# Substitutions in a minibinder against a DUF1223 protein

The target is a DUF1223 domain-containing protein from Parvibaculaceae, and the binder is a three-helix design of 66 residues.

Target sequence: MTALPQITSRASMRIAAPALLAAAMLMPASAQARPAVVELFTSQGCSSCPPADALINEVAPRDDVIALTYNITYWDYLGWRDTLGREEHTQRQEAYAQHFMDRKYTPQLIIDGETHMPGSRQQASRKAINDQVDSVEGAGALVTTPTDDGFAVTADATAGSQTAAVWLVQYDVAHEVMITRGENAGETITYSNVVRDIIRLDDWDTSKPLSIDLAKDMLMEGDHDGCAIIVQQAGEYGVGKVLTAARIDMALMN

Starting design: SAENDKKAEYARLLIEMIADNGGFYESEIDAIEKALKKLVDAGHEDAKELLKEIRRLKREARRRRR

Structure prediction before any mutation:
Amino acid sequence: MTALPQITSRASMRIAAPALLAAAMLMPASAQARPAVVELFTSQGCSSCPPADALINEVAPRDDVIALTYNITYWDYLGWRDTLGREEHTQRQEAYAQHFMDRKYTPQLIIDGETHMPGSRQQASRKAINDQVDSVEGAGALVTTPTDDGFAVTADATAGSQTAAVWLVQYDVAHEVMITRGENAGETITYSNVVRDIIRLDDWDTSKPLSIDLAKDMLMEGDHDGCAIIVQQAGEYGVGKVLTAARIDMALMN
Amino acid sequence: SAENDKKAEYARLLIEMIADNGGFYESEIDAIEKALKKLVDAGHEDAKELLKEIRRLKREARRRRR
């Protein structure tokens, strides 16, 4: 039957299907965006903070976000000392307040070091995080590579020259806290990626390649189970717009 | 004392947050007032002005709930 030789016209449809797949395969995979950095300043003593803490718990598992929790100290004298609170967290928030020329508050959500908003506004906050994730580009991708003695952190030079602060952030992946006093009394709050240490590693001139060796002993100090590098514009206070960031996969060490 | 200075600084910060946002419970405002009263009783001069301010904000918060 001559109609069965029209099976070659079905082959023409098959050829069109591979051409469409080939066009889809031309989408650049090299545009893998760096994660957006989301920093929450919060307190166990802050009655408006639990919704923001829950939002960080929601976004912390995402690969396209580095979400970090900073428990601050300025609620502590009101009858509940924050058991995760550190003065260095309050100091980092103050650095951001000076950079923004604005005051610090809780819950304060800071996205990529350039915008801030009340983290208690969950819908608006989730939208702002997603918008930032969609807009970030791989600005000289930050590469972390295991070495015999720890990790190497590298980035290529960029076209422009600016001074960047390179931060090592060490954190605990999760803390569960039962609140026994204050406005949140009777609540159990889970905190994700609770920052333990914030270490300024370098001031990087972005016109030059970045190369930092992180010693195993430094990374293992304090029994942390999470670690990230944040590279941000170095304003007068060492914080500003995040240029790039990466996690260090502590499981790859040794 | 340096500890009392820090407590007053933290109270100032919380008062500024109430004034700008107004999202504090009356019990939180009461706790700040109580802490500032202790500082005034201990002779902390800056705490006197802060105590006046938190009392003003407390009155304002009560008017808004009517």

Every structure and outcome here comes from a computer model, not from an assay.

The binder's first two helices cover an aromatic patch on the target's loops. From helix 1, Tyr10, Leu13, Leu14 and Met17 meet a surface that includes target Tyr74, Trp75, Tyr77, Leu78 and Tyr105. Salt bridges flank them, joining binder Lys6 to target Glu87 and binder Asp20 to target Arg103. In the binder's connecting loop, Phe24 rests on target Trp75, and from helix 2, Glu28 hydrogen-bonds to target Ser47. Each variant is built on the baseline, the best design so far, and its substitutions are kept only if it ranks higher.

1. Leu13→Gly removes a helix 1 side chain that lies against target Tyr74 and Lys104. The variant ranks far lower, and the model cannot place it with confidence. Glycine probably costs both nonpolar contact and helix stability.

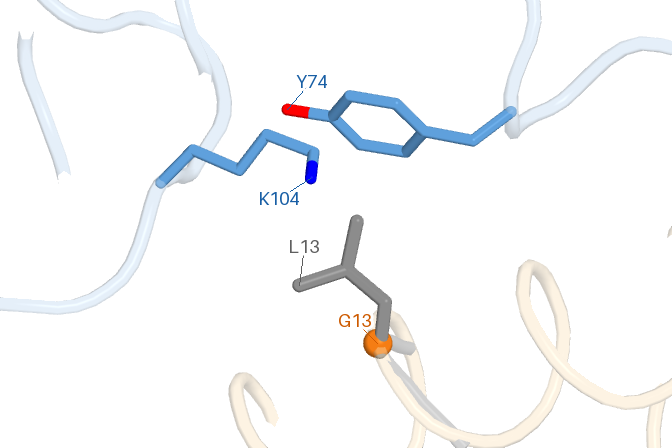
Leu13→Gly is overlaid on the baseline pose near target Tyr74 and Lys104, with the old residue gray, the new orange and the target's blue. Throughout, dashed lines are the polar contacts of just the one model drawn; the text follows the consensus of the predictions, so the two can differ.

2. Tyr10→Asp + Phe24→Glu exchanges two rings for acids. Tyr10 hydrogen-bonds to target Thr73 and Glu87 and touches Tyr74 and Tyr77, while Phe24 contacts target Trp75. This variant ranks higher and becomes the baseline. Asp10 retains only target Tyr74, and Glu24 meets target Ser48 and hydrogen-bonds to Ser120. Binder Tyr25 shifts from target Ser47 to Trp75 and bonds to the Thr106 backbone, while binder Ser27 gains a hydrogen bond to target Ser47. A better-seated loop may explain the gain, but neither substitution is tested alone.

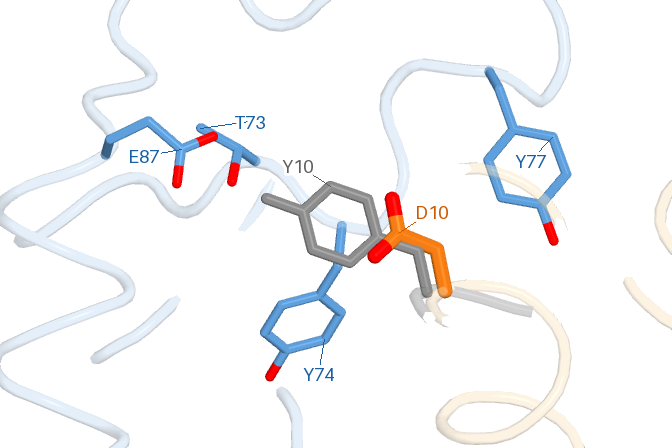
Tyr10→Asp is shown with target Thr73, Tyr74, Tyr77 and Glu87.

3. Met17→Tyr alters a helix 1 residue touching target Trp75 and Tyr105. By the model, binding becomes much less likely. Tyr17 keeps only the Tyr105 contact, and binder Glu24 loses target Ser48. With these neighbors, a rigid ring may follow the surface less well than flexible methionine.

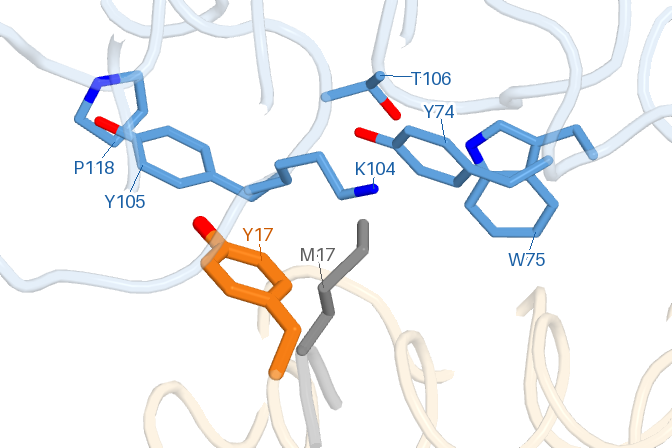
Met17→Tyr appears among target Tyr74, Trp75, Tyr105 and Pro118.

4. Leu14→Phe + Glu28→Met changes both contact helices. Leu14 nestles among target Tyr74, Trp75 and Leu78. Glu28 bonds to the side chain and backbone of target Ser47 and lies against Trp75 and the like-charged Glu183. The pair ranks far lower, with no reliable placement. Phenylalanine may crowd its site, and methionine cannot replace the carboxylate's hydrogen bonds; either could be responsible.

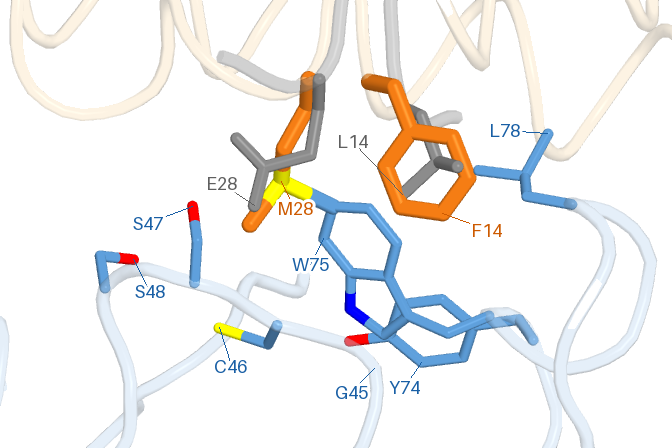
Leu14→Phe and Glu28→Met are drawn with target Ser47, Tyr74, Trp75 and Leu78.

5. Lys7→Trp + Glu16→Gln + Met17→Trp runs along helix 1. Lys7 leans on target Tyr77, Glu16 forms a salt bridge with target Arg103, and Met17 touches target Trp75 and Tyr105. The ranking falls sharply, and the binding geometry is uncertain. Lost charge pairing and the bulk of two indole rings are both plausible causes.

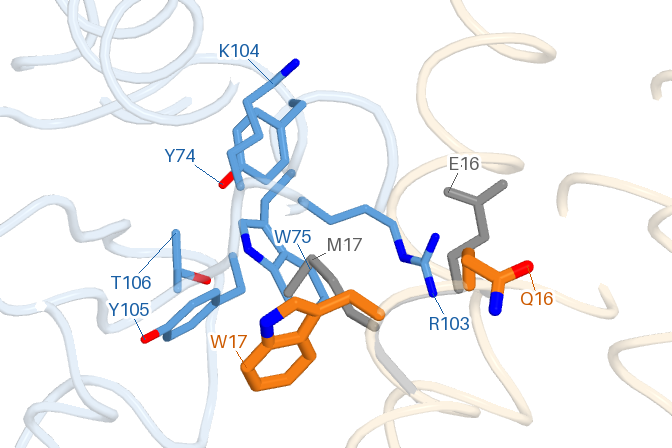
Met17→Trp and Glu16→Gln are overlaid on the baseline pose near target Trp75, Arg103 and Tyr105.

6. Lys7→Ile + Glu16→Lys + Met17→Ser replaces the same residues, which face target Tyr77, Arg103 and the Trp75–Tyr105 pair, respectively. The model finds this variant much less likely to bind and gives no dependable complex. Lysine may repel target Arg103, and serine may be too small to cover the aromatic rings.

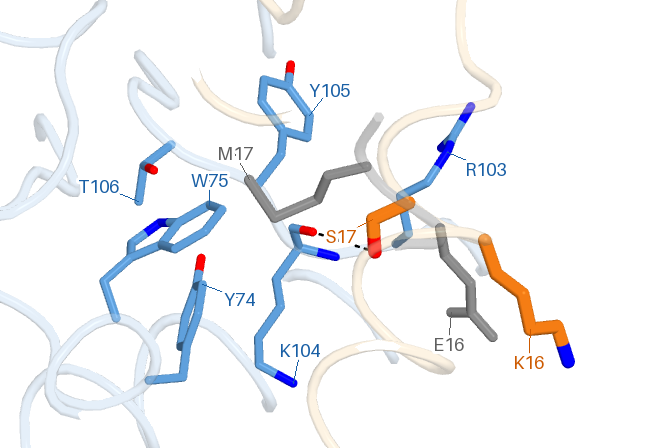
Met17→Ser and Glu16→Lys appear with target Trp75, Arg103 and Tyr105.

7. Glu28→Asp shortens the helix 2 acid that bonds to target Ser47 and touches Trp75 and Glu183. It ranks higher and is carried forward. Asp28 preserves the Ser47 bonds and the Trp75 contact. It remains near target Glu183 but no longer presses against it, and binder Ala31 now touches that residue. The shorter side chain may hold the same hydrogen bonds with less crowding.

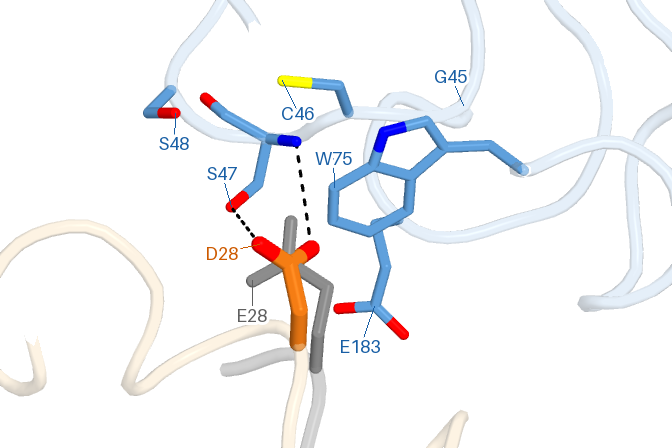
Glu28→Asp is shown with target Ser47, Trp75 and Glu183.

8. Leu14→Gln + Ile15→Val + Met17→Tyr changes the middle of helix 1. Leu14 contacts target Tyr74, Trp75 and Leu78, Met17 contacts target Trp75 and Tyr105, and Ile15 has no consistent target partner. The combination is more likely to bind, by the model, and all three substitutions enter the baseline. Gln14 stays against target Trp75 and hydrogen-bonds to Tyr77 and the Tyr74 backbone. Tyr17 touches target Tyr105, and Val15 remains off the interface. Binder Asp28 now touches target Glu183, while binder Glu24 loses its bond to target Ser120. Since Met17→Tyr alone ranks far lower in variant 3, its effect may depend on its surroundings, or the glutamine's new bonds may outweigh its cost.

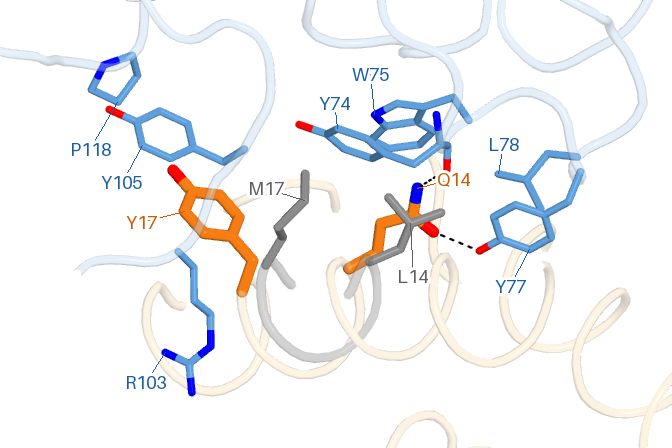
Leu14→Gln and Met17→Tyr are drawn with target Tyr74, Trp75, Tyr77 and Tyr105.

9. Asp20→Glu lengthens the helix 1 acid paired with target Arg103. The variant ranks far lower and cannot be placed reliably. Because the charge is unchanged, the salt bridge may depend on aspartate's shorter reach.

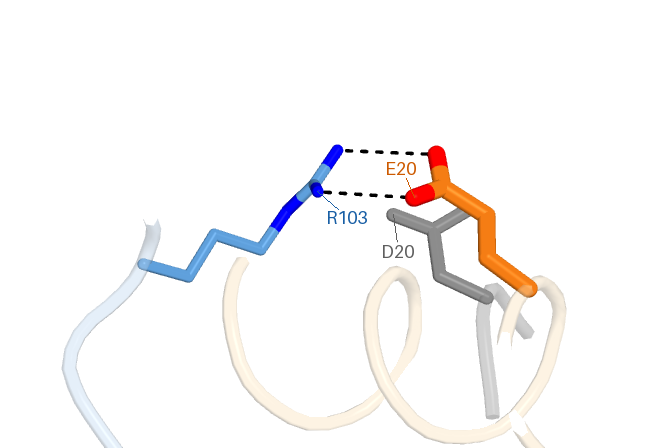
Asp20→Glu is shown beside target Arg103.

10. Asp20→Glu + Ile29→Met alters the same partner of target Arg103, along with a helix 2 residue outside the interface. Predicted binding is much less likely, and the pose is uncertain. Glu20 could account for the whole drop, leaving methionine's effect unknown.

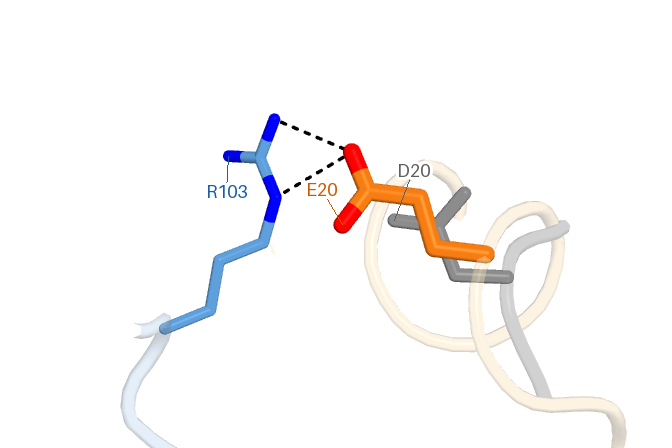
This variant's Asp20→Glu appears with target Arg103.

11. Lys38→Arg exchanges positive residues at a helix 2 position with no lasting target contact. It ranks far below the baseline, without a trustworthy pose. The contacts do not explain this result.

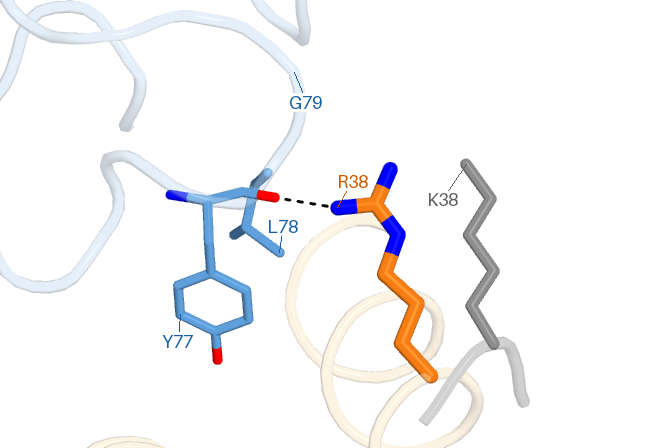
Lys38→Arg is drawn with target Tyr77, Leu78 and Gly79.

12. Asp20→Glu + His44→Asn + Arg62→Glu changes the acid bridging to target Arg103, plus a loop residue and a helix 3 residue that lack regular target contacts. The model ranks it far lower and cannot settle its position. The added substitutions evidently do not offset Glu20.

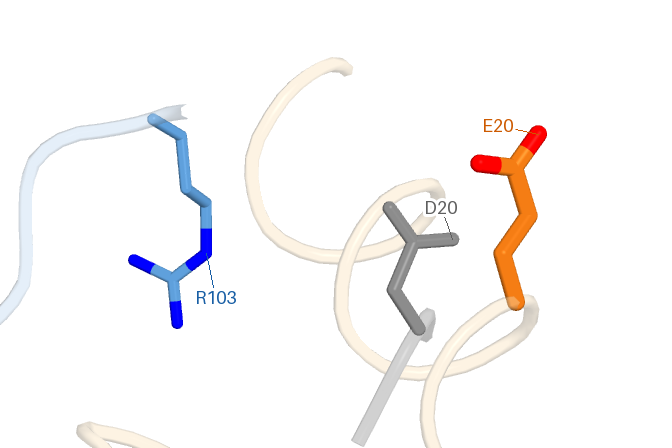
Target Arg103 is drawn beside Asp20→Glu.

13. Asp20→Glu + Lys38→Arg combines a change at the bridge to target Arg103 with one outside the interface. By the model, this design is much less likely to bind, and its placement is unresolved. Each substitution is unfavorable alone, and neither rescues the other.

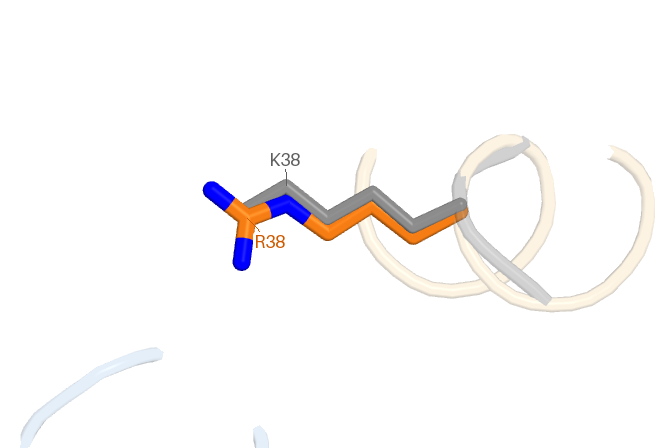
Lys38→Arg is overlaid on the baseline pose, with no target residue near enough to draw.

14. Leu13→Trp + Ser27→Leu + Asp28→Met introduces larger nonpolar side chains. Leu13 touches target Tyr74 and Lys104, while Ser27 and Asp28 both hydrogen-bond to target Ser47. A far lower ranking follows. Trp13 loses target Tyr74, Leu27 only grazes target Ser47 and Glu183, and Met28 keeps target Trp75 and Glu183 without bonding to Ser47. Binder Glu16 trades its salt bridge with target Arg103 for a backbone hydrogen bond. The lost polar anchors probably contribute, although the three effects cannot be separated.

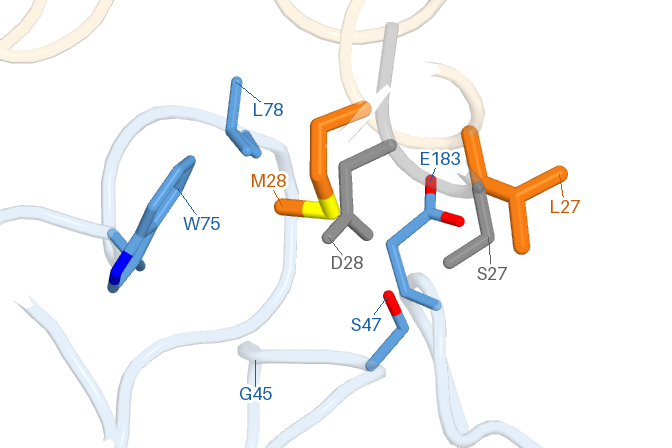
Asp28→Met and Ser27→Leu appear with target Ser47, Trp75 and Glu183.

15. Glu9→Ser removes a helix 1 charge that has no persistent target partner. The ranking is essentially unchanged, so the baseline keeps Glu9. Serine also stays clear of the target, suggesting that this position matters little to the interface.

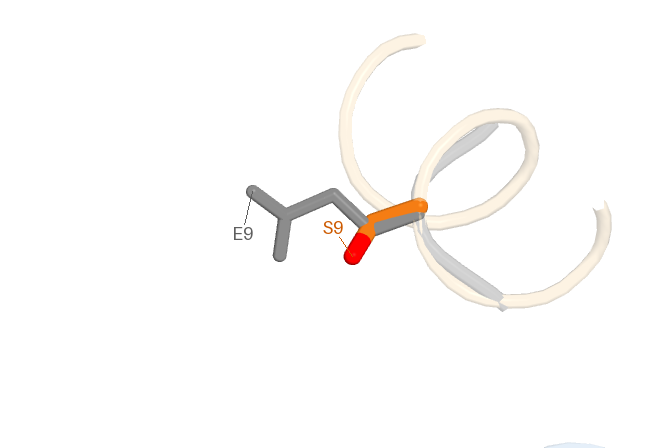
Glu9→Ser is shown with no target residue in drawing range.

16. Asp10→Tyr + Gln14→Leu + Asp28→Glu restores three starting residues. Asp10 touches target Tyr74 and Tyr77, Gln14 hydrogen-bonds to both, and Asp28 bonds to target Ser47. The variant ranks far lower, and no convincing complex emerges. As in variant 3, binder Tyr17 is combined with Leu14 and Glu28, which hints that tyrosine needs Gln14, Asp28 or both. Tyr10 may also contribute to the drop.

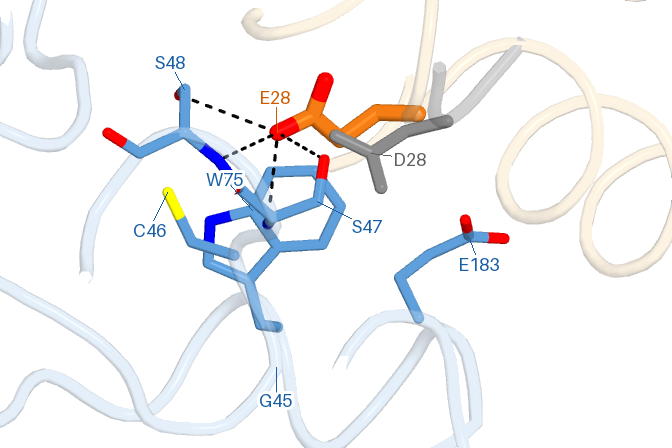
Asp28→Glu is drawn with target Ser47, Trp75 and Glu183.

The best design is variant 8, which ranks far higher than the start and has a confidently predicted interface. It carries Tyr10→Asp + Leu14→Gln + Ile15→Val + Met17→Tyr + Phe24→Glu + Glu28→Asp.

Final design: SAENDKKAEDARLQVEYIADNGGEYESDIDAIEKALKKLVDAGHEDAKELLKEIRRLKREARRRRR

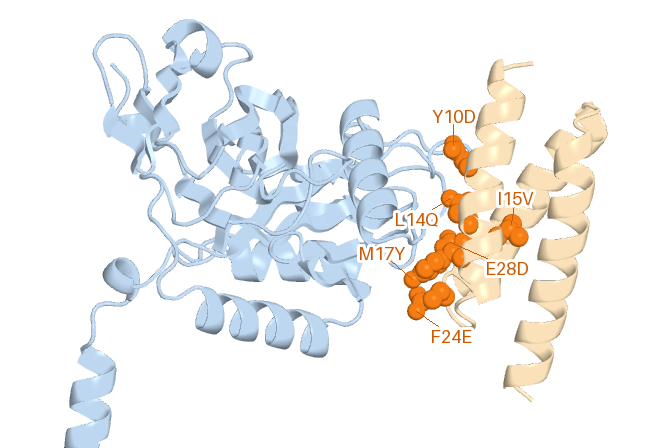
The final complex shows the target in pale blue and the binder in pale orange, with side chains that differ from the start as orange spheres.

The predictions favor a binder that covers this target's aromatic patch and secures it with well-placed polar groups. The clearest preferences, each tested singly, are for aspartate over glutamate at binder position 20, facing target Arg103, and at position 28, facing target Ser47, and for leucine over glycine at position 13, against target Tyr74 and Lys104. Binder Glu16 and Ser27 reinforce the two polar anchors.

Other features are supported only in combination. Binder Gln14 bonds to target Tyr74 and Tyr77, with Asp10 alongside. In the final loop, Glu24 pairs with target Arg121, and binder Tyr25 engages target Trp75 and Thr106. Position 17, against target Tyr105, accepts methionine, or tyrosine in the company of Gln14, Val15 and Asp28.

The model disfavors combinations that remove the acid at binder position 16, replace the partners of target Ser47 with nonpolar residues, or introduce bulky rings at positions 13 and 14. It also disfavors Lys38→Arg, so even a conservative substitution outside the visible contacts needs checking.